Side-chain changes in a nanobody against the ribonuclease P protein component

The nanobody covers a surface of the ribonuclease P protein component from Betaproteobacteria where a helix rich in charged residues runs into a loop, with a second loop and both ends of the chain nearby. Every structure and outcome here comes from computation, and no affinity has been measured.

Target sequence: MPKSHRLRKANEFSSVIQFKCSASSEFLQIFAKPNNLAHSRLGLIVASKIEQLAAKRNRVKRLLRELFREQQRDLAGLDMVVRLRRPVIRDDSSRMIDEARALMLQLQRCCG

Starting nanobody: EVQLVESGGGQVETGGSLRLSCQASGSLSSLYNMAWFRQRPGKEREFVATIAIRTGFATYGSSVKGRFTISRDNAKSTVYLQMNSLKPEDTAVYYCYAGREDSESWGQGTQVTVSS

Predicted structure:
């Protein structure tokens, strides 16, 4: 995923979170905000207090980045912040990804 | 490569309307989105609107939201910008943009002039 498609700065994350467009699932909360760019960008919040093992945090980040790359054809002009709410236990990765896909599409309604 | 051809520019009075078109041709597989940018006299190129090709989801720059509408006709590989309630500050060269995962393409631009 290109660096230009990532949120990096704390104020970018805060700006998206404070915009009143969000949705939640069992594993995830996703925030979205129009960004005045032709493309969408992704920020990830995978806190160690939620997922204590670094290898699992990195796996979650990789899976969400891969999904976001696929979703670029569906989304344009949004900054999105994805926050992990629970540990990914017993390889629930496919269910987490299904949740993320659904939430990203749902957020078009409040940001469009 | 993707080639982009804009049309529909012209001169119009304040409060009037214009519709811009951008036809894409060439290697259109993997196209993510199309967009409009504009460059006002003495200013940097600025974002106007973008549309996701697969879903038609669109977002707008704050100065045009509510007045401009971007739309698509995938069968014609064409994107439109409907511009209503035009103001003199909308005077600019409007550029079509097409985005792919690792590249972008730009049109040559079309002039829009809004007179008082």
């Amino acid at each position: 995923m290109p660096k230009s498609h990532r949120l990096r700065k704390a104020n970018e994350f805060s700006s998206v979170i404070q915009f009143k467009c969000s949705a939640s699932s069992e594993f995830l909360q996703i925030f979205a905000k129009p960004n005045n760019l032709a493309h969408s960008r992704l920020g990830l919040i995978v806190a160690s207090k939620i997922e204590q093992l670094a290898a699992k945090r990195n796996r979650v980040k990789r899976l969400l980045r891969e999904l976001f790359r696929e979703q670029q054809r569906d989304l344009a002009g949004l900054d999105m912040v994805v926050r992990l709410r629970r540990p990914v236990i017993r390889d629930d990765s496919s269910r987490m990804i299904d949740e993320a896909r659904a939430l990203m599409l749902q957020l078009q309604r409040c940001c469009g | 490569e993707v080639q982009l051809v804009e049309s529909g520019g012209g001169q119009v009075e304040t409060g009037g309307s214009l519709r811009l078109s951008c036809q894409a041709s060439g290697s259109l597989s993997s196209l993510y989105n199309m967009a409009w940018f504009r460059q006002r006299p003495g200013k940097e190129r600025e974002f106007v609107a973008t549309i996701a090709i697969r879903t038609g989801f669109a977002t707008y720059g704050s100065s045009v939201k509510g007045r401009f509408t971007i739309s698509r006709d995938n069968a014609k590989s064409t994107v439109y910008l409907q511009m209503n309630s035009l103001k003199p500050e909308d005077t600019a060269v409007y550029y079509c943009y097409a985005g792919r995962e690792d590249s972008e393409s730009w049109g040559q631009g079309t002039q829009v002039t809004v007179s008082s």

Residues are numbered sequentially along each chain, not by an antibody scheme. Each mutant is made from the current lead, the best design so far, and compared with it. The starting nanobody is the first lead.

1. Q: Binder R54 in CDR2 forms a salt bridge with target D74, and both packs against target R73 and hydrogen-bonds to it backbone to backbone. Binder Y97 in CDR3 rests on target A38. What do R54Y and Y97I do together? A: The mutant is expected to be a much weaker binder and is discarded. No reliable pose emerges. Losing both a charge pair and an aromatic contact could be responsible, but this mutant cannot separate the two.

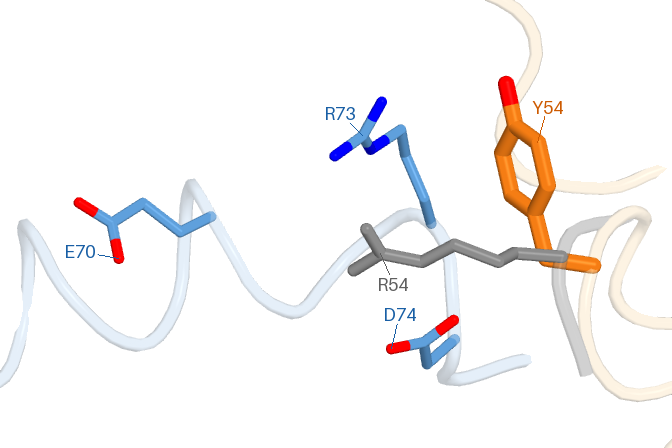
R54Y near target E70, R73 and D74, with the old side chain gray, the new one orange and the target's residues blue. Each close-up shows one of several predicted models, with close polar atoms joined by dashes; the description keeps to bonds found in a majority of the models.

2. Q: What happens with Y97I alone, replacing the ring that lies against target A38? A: Again a much weaker binder is expected, so the lead stands. The model cannot place it with confidence. This change is damaging without R54Y, perhaps because a shorter, branched side chain cannot cover the alanine as a flat ring does.

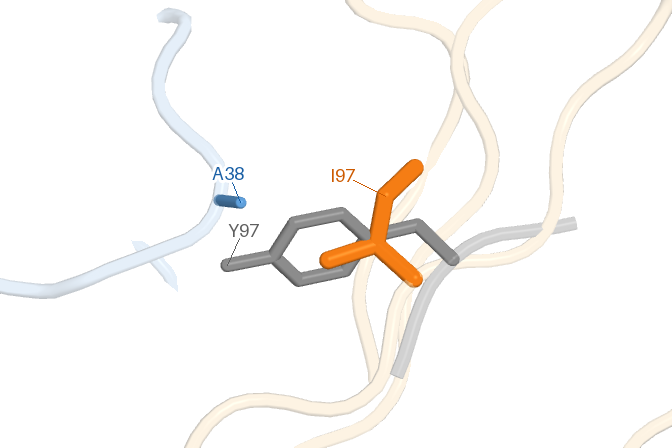
Y97I beside target A38.

3. Q: In CDR1, binder Y32 packs against target Q72 and R73, while binder N33 hydrogen-bonds to the backbone of target A38. How does the pair Y32N and N33F fare? A: It is expected to bind far more weakly and is dropped. There is no dependable pose to inspect. One change removes a broad packing surface and the other a hydrogen-bonding amide, and either or both may matter.

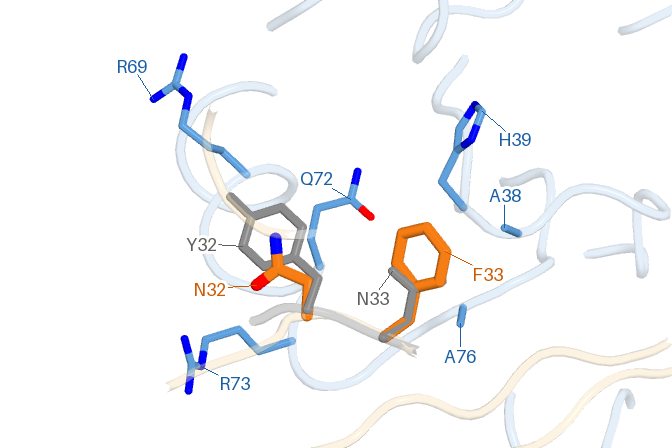
Y32N and N33F overlaid on the lead's pose, near target A38, Q72 and R73.

4. Q: Binder E101 in CDR3 packs against target R69 and forms a salt bridge with it. What follows from E101D combined with Y97K, at the contact with target A38? A: A far weaker binder is expected, and neither change is kept. The complex is too uncertain to read. Aspartate keeps the charge with less reach, while lysine puts a charge where a ring met a methyl group. Either could plausibly hurt.

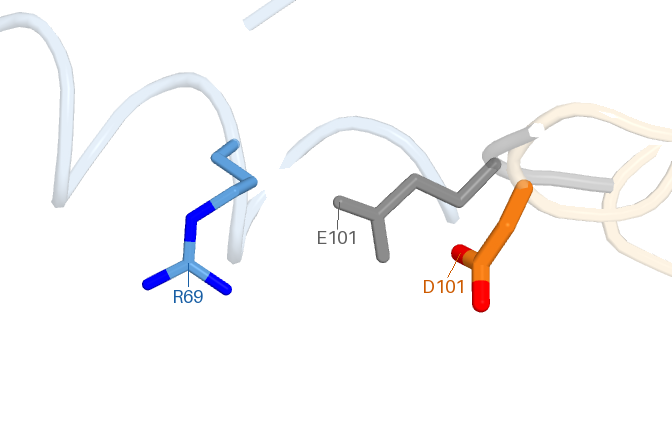
E101D beside target R69.

5. Q: Binder S30 in CDR1 only brushes target R73. Does S30G matter? A: It does, as the mutant is expected to be a weaker binder and is set aside. Glycine still brushes R73, but binder R54 loses its backbone hydrogen bond to that residue. Added flexibility in CDR1 may unsettle the neighboring loop.

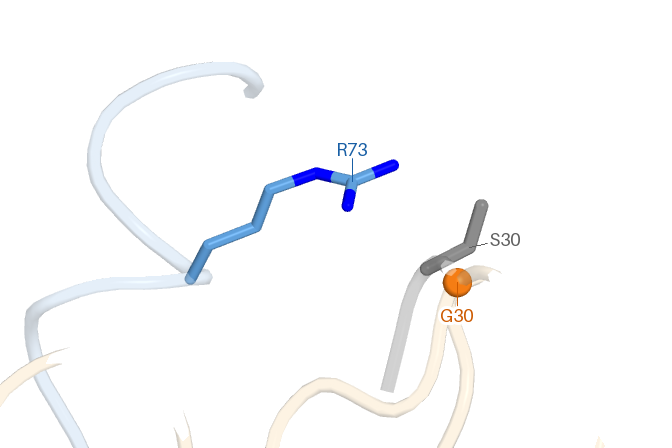
S30G beside target R73.

6. Q: Binder A52 in CDR2 sits against target D74 and L75. What is the effect of A52G? A: The mutant is expected to be a much weaker binder, leaving the lead in place. No convincing pose is found. The methyl group probably fills a small space, and glycine may also loosen the loop.

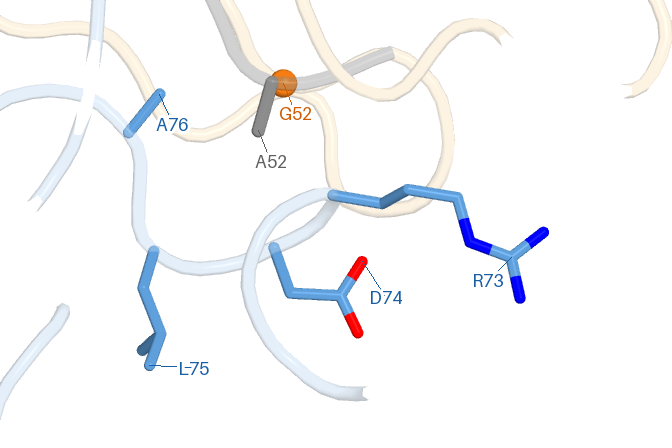
A52G near target R73, D74, L75 and A76.

7. Q: How does Y32S alone affect the binder, given that the tyrosine lies against target Q72 and R73? A: It is expected to make a weaker binder and is not kept. Serine hardly reaches either residue, and binder F57 loses contact with target C111. The ring seems to supply a surface for those long side chains that a small polar group cannot.

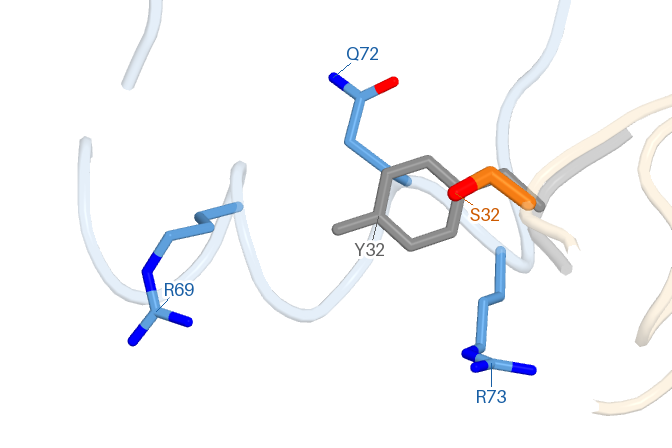
Y32S near target R69, Q72 and R73.

8. Q: Binder T50 in CDR2 hydrogen-bonds to the backbone of target A38 and packs against target A38 and A76. What does T50S do? A: The prediction is for a much weaker binder, so threonine stays. The mutant has no trustworthy pose. Since serine retains the hydroxyl, threonine's methyl group probably matters, by packing against the alanines or by orienting the hydrogen bond.

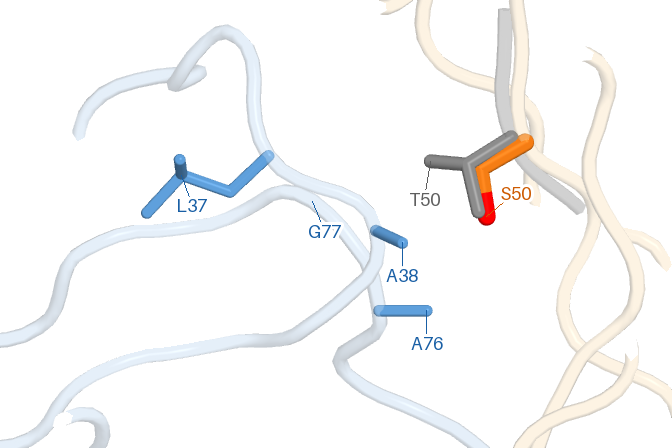
T50S near target L37, A38, A76 and G77.

9. Q: Binder L31 in CDR1 grazes target R73, and binder Y97 packs on target A38. What comes of L31G with Y97L? A: This mutant is expected to be a weaker binder and is passed over. G31 still grazes R73, but L97 scarcely meets A38. Binder N33 gains contact with target A76, while binder Y32 loses target Q72 and R73 and framework F37 loses target A38. Packing appears to loosen at both sites, though neither change can be singled out.

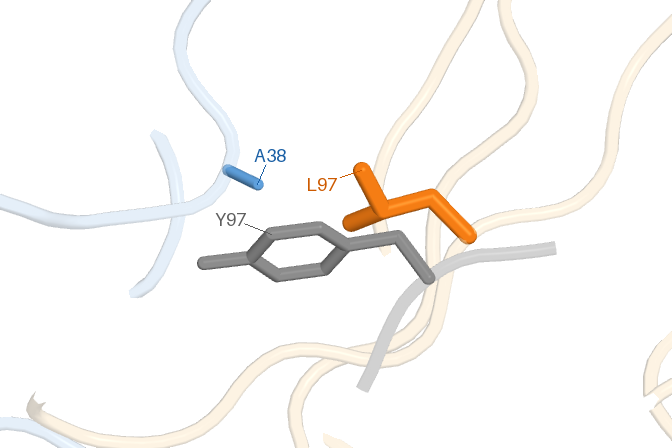
Y97L beside target A38.

10. Q: What if S30L puts a larger, nonpolar side chain at the binder's faint contact with target R73? A: The mutant is expected to be about as strong a binder as the current lead, which is retained. Leucine makes no lasting target contact, and binder F57 loses target C111. Together with S30G, this suggests that position 30 matters more for loop behavior than for direct contact.

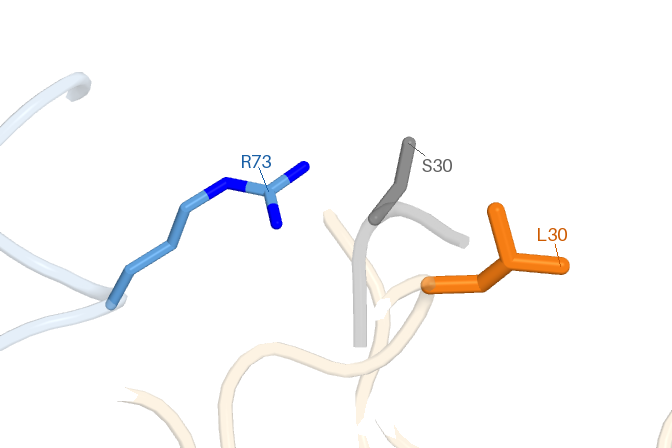
S30L beside target R73.

11. Q: Binder R54 holds target R73 through packing and a backbone hydrogen bond, and target D74 through charge. How does R54I compare? A: It is expected to be a far weaker binder and is rejected. Its placement on the target is unresolved. Isoleucine still has a backbone to offer, so the likely losses are arginine's reach and its pairing with D74.

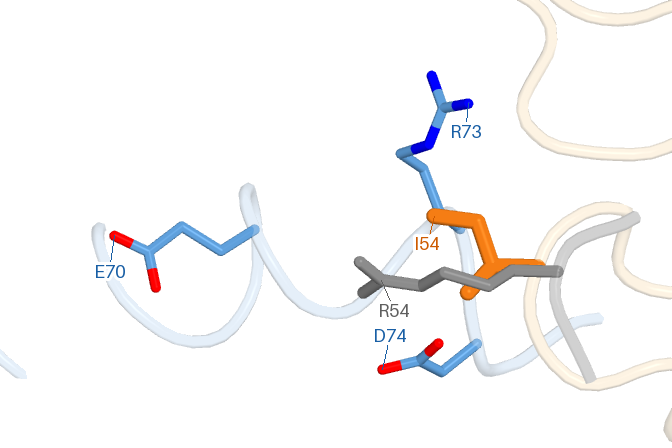
R54I overlaid on the lead's pose, near target E70, R73 and D74.

12. Q: Binder L31 makes only glancing contact with target R73. What does L31V bring? A: A much weaker binder is expected, and leucine remains. No reliable pose is obtained, and so faint a contact does not explain the size of the effect. Valine's branching next to the backbone might disturb the shape of CDR1.

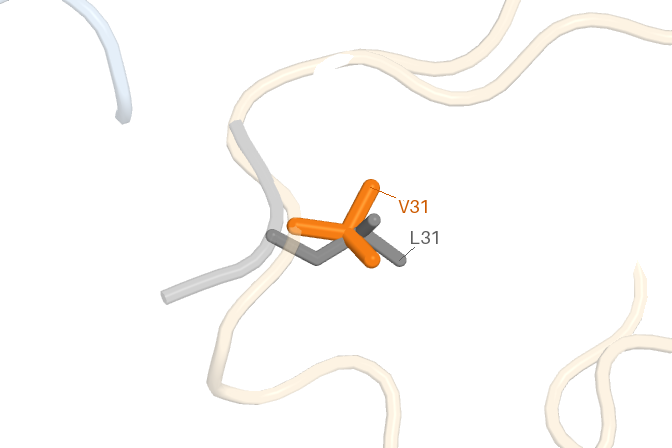
L31V overlaid on the lead's pose, with no target residue close enough to be drawn.

13. Q: What does A52Q do where the binder's alanine meets target D74 and L75? A: The mutant is expected to be a weaker binder and is not adopted. It docks differently, with Q52 hydrogen-bonding to the backbone of target S22 and packing against target Q106 and C110. Glutamine probably does not fit the original site, and the new contacts do not appear to compensate.

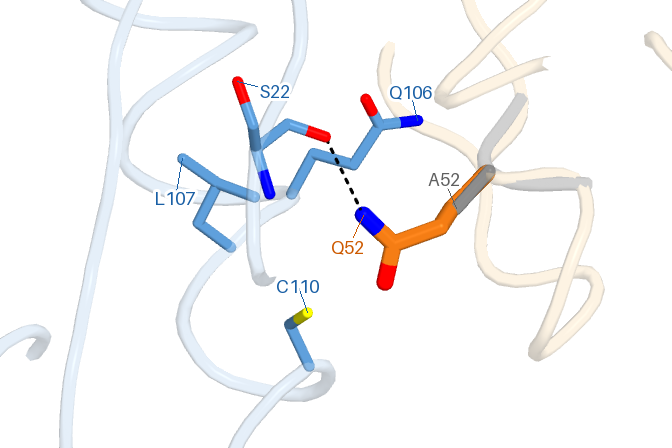
A52Q near target S22, Q106 and C110, with the lead overlaid on the mutant's pose.

14. Q: How does the binder fare with R54W, which puts a large ring in place of the arginine that engages target R73 and D74? A: It is expected to be much weaker, so arginine stays. The model settles on no clear pose. Tyrosine, isoleucine and tryptophan all lack a positive charge, which suggests that bulk cannot substitute for the salt bridge to D74.

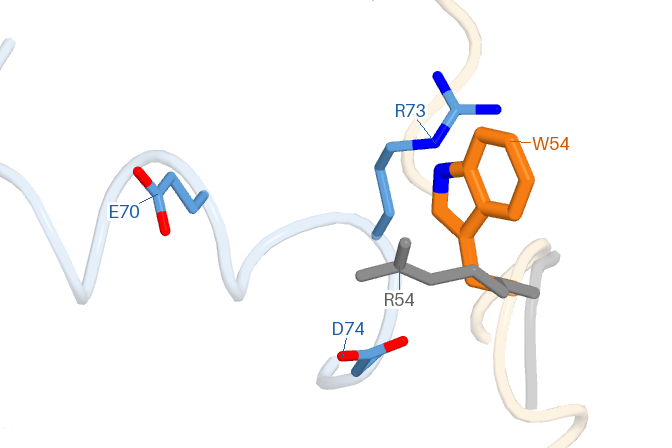
R54W overlaid on the lead's pose, near target E70, R73 and D74.

15. Q: Binder T59 in CDR2 packs against target G77. What is the result of T59Q? A: The mutant is expected to be a stronger binder and becomes the current lead. Glutamine keeps G77, adds packing against target P34 and A76, and hydrogen-bonds to the backbone of target C111, although binder F57 loses its contact with C111. The longer side chain likely carries a polar group to backbone that threonine cannot reach.

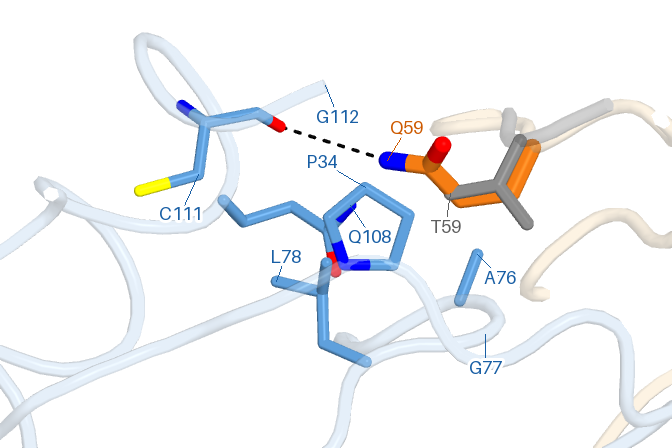
T59Q near target P34, A76, G77 and C111.

16. Q: Binder T55 in CDR2 packs against target D74 and hydrogen-bonds to its backbone. What does T55S do in the lead carrying T59Q? A: A stronger binder is expected, and this mutant takes over as the current lead. Serine keeps both interactions, and binder R54 now packs against D74 too. Removing the methyl group may let the loop settle closer. The same substitution is costly at position 50, so the methyl's value evidently depends on its surroundings.

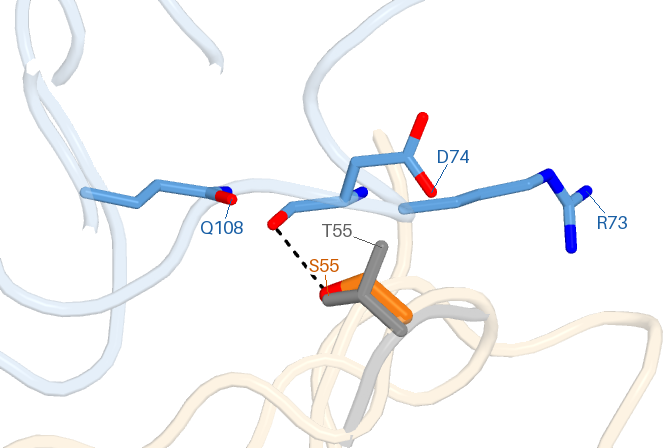
T55S near target R73, D74 and Q108.

17. Q: What is the effect of L31M, where the binder's leucine lightly touches target R73? A: The mutant is expected to be a comparable binder, and the current lead is unchanged. Methionine touches R73 just as lightly. Like leucine and unlike valine, it has no branch next to the backbone, which may be why CDR1 accepts it.

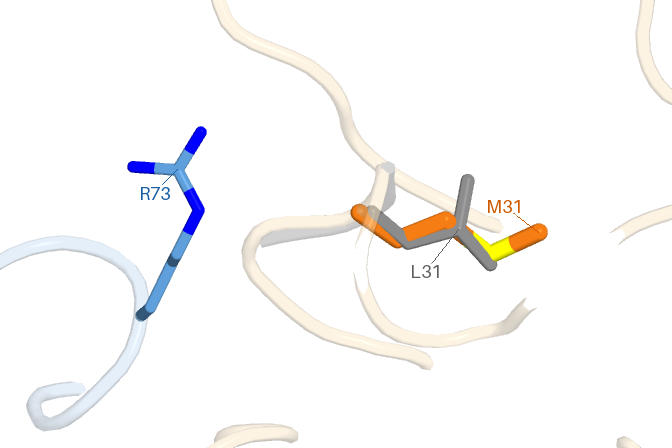
L31M beside target R73.

18. Q: How does A52F play out, with an aromatic ring replacing the binder's methyl against target D74 and L75? A: The mutant is expected to be a much weaker binder and is discarded. It yields no credible pose. With glycine and glutamine also unfavorable, the site appears to have room for a methyl group and little more.

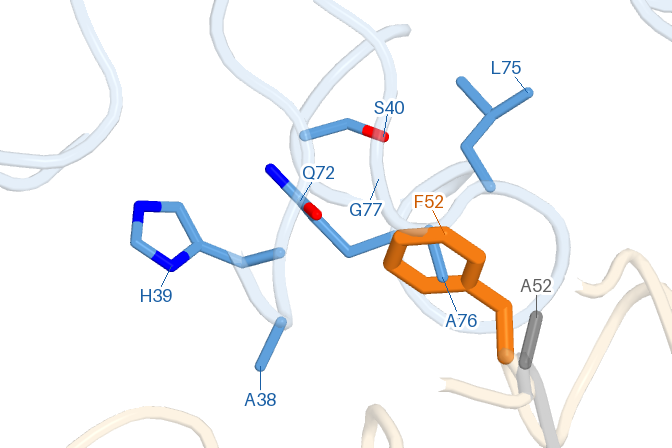
A52F overlaid on the lead's pose, near target A38, L75 and A76.

19. Q: Binder I53 in CDR2 shares a backbone hydrogen bond with target R73, while binder R100 in CDR3 has no persistent target contact. What do I53V and R100G do together? A: The mutant is expected to be a stronger binder and becomes the current lead. V53 keeps the hydrogen bond and also packs against R73, while G100 grazes target H5. Binder N33 gains packing on target A38, binder E101 reaches target P2, and the backbone of binder S55 bonds to target D74. Smaller side chains may allow closer seating, but the credit cannot be divided between the changes.

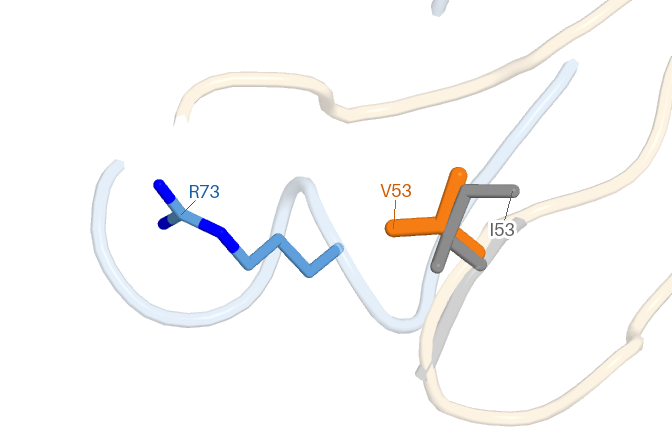
I53V beside target R73.

The best design overall carries I53V, T55S, T59Q and R100G. It is expected to be a much stronger binder than the starting nanobody, and its interface is predicted with confidence.

Final nanobody: EVQLVESGGGQVETGGSLRLSCQASGSLSSLYNMAWFRQRPGKEREFVATIAVRSGFAQYGSSVKGRFTISRDNAKSTVYLQMNSLKPEDTAVYYCYAGGEDSESWGQGTQVTVSS

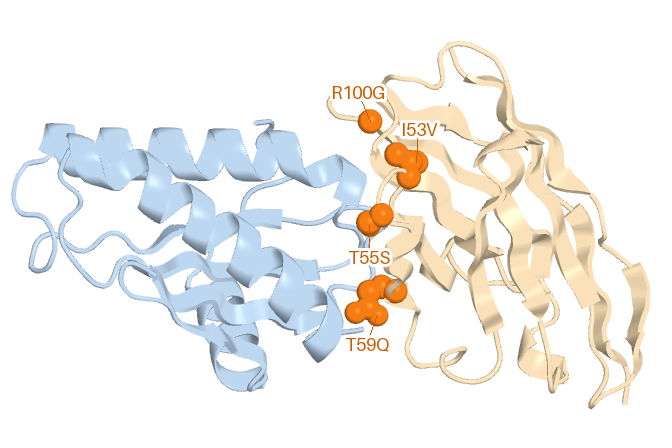
The whole final complex, with the target pale blue, the binder pale orange and the side chains that differ from the start as orange spheres.

The predictions favor a binder that fits CDR2 closely against target R73 through G77, with many hydrogen bonds to the target's backbone. They favor a long, positive arginine at binder position 54 to pair with target D74, alanine at 52 against target D74 and L75, and a small serine at 55. Glutamine at 59 suits the reach to the backbone of target C111. Valine at 53 and glycine at 100 are favored as a pair.

Around target A38, the modelled interface prefers threonine at binder position 50 and tyrosine at 97, and it also draws on binder N33 and framework F37. Tyrosine at 32 is favored against target Q72 and R73. Binder E101 pairs with target R69, and binder F47 and F57 add aromatic packing, though none of these is tested alone.

The predictions argue against uncharged bulk at binder position 54, shrinking or enlarging 52, removing the methyl at 50, and giving up the rings at 32 or 97. Even lightly contacting CDR1 positions need care: leucine at 30 and methionine at 31 are tolerated, but glycine at 30 and valine at 31 are expected to weaken binding.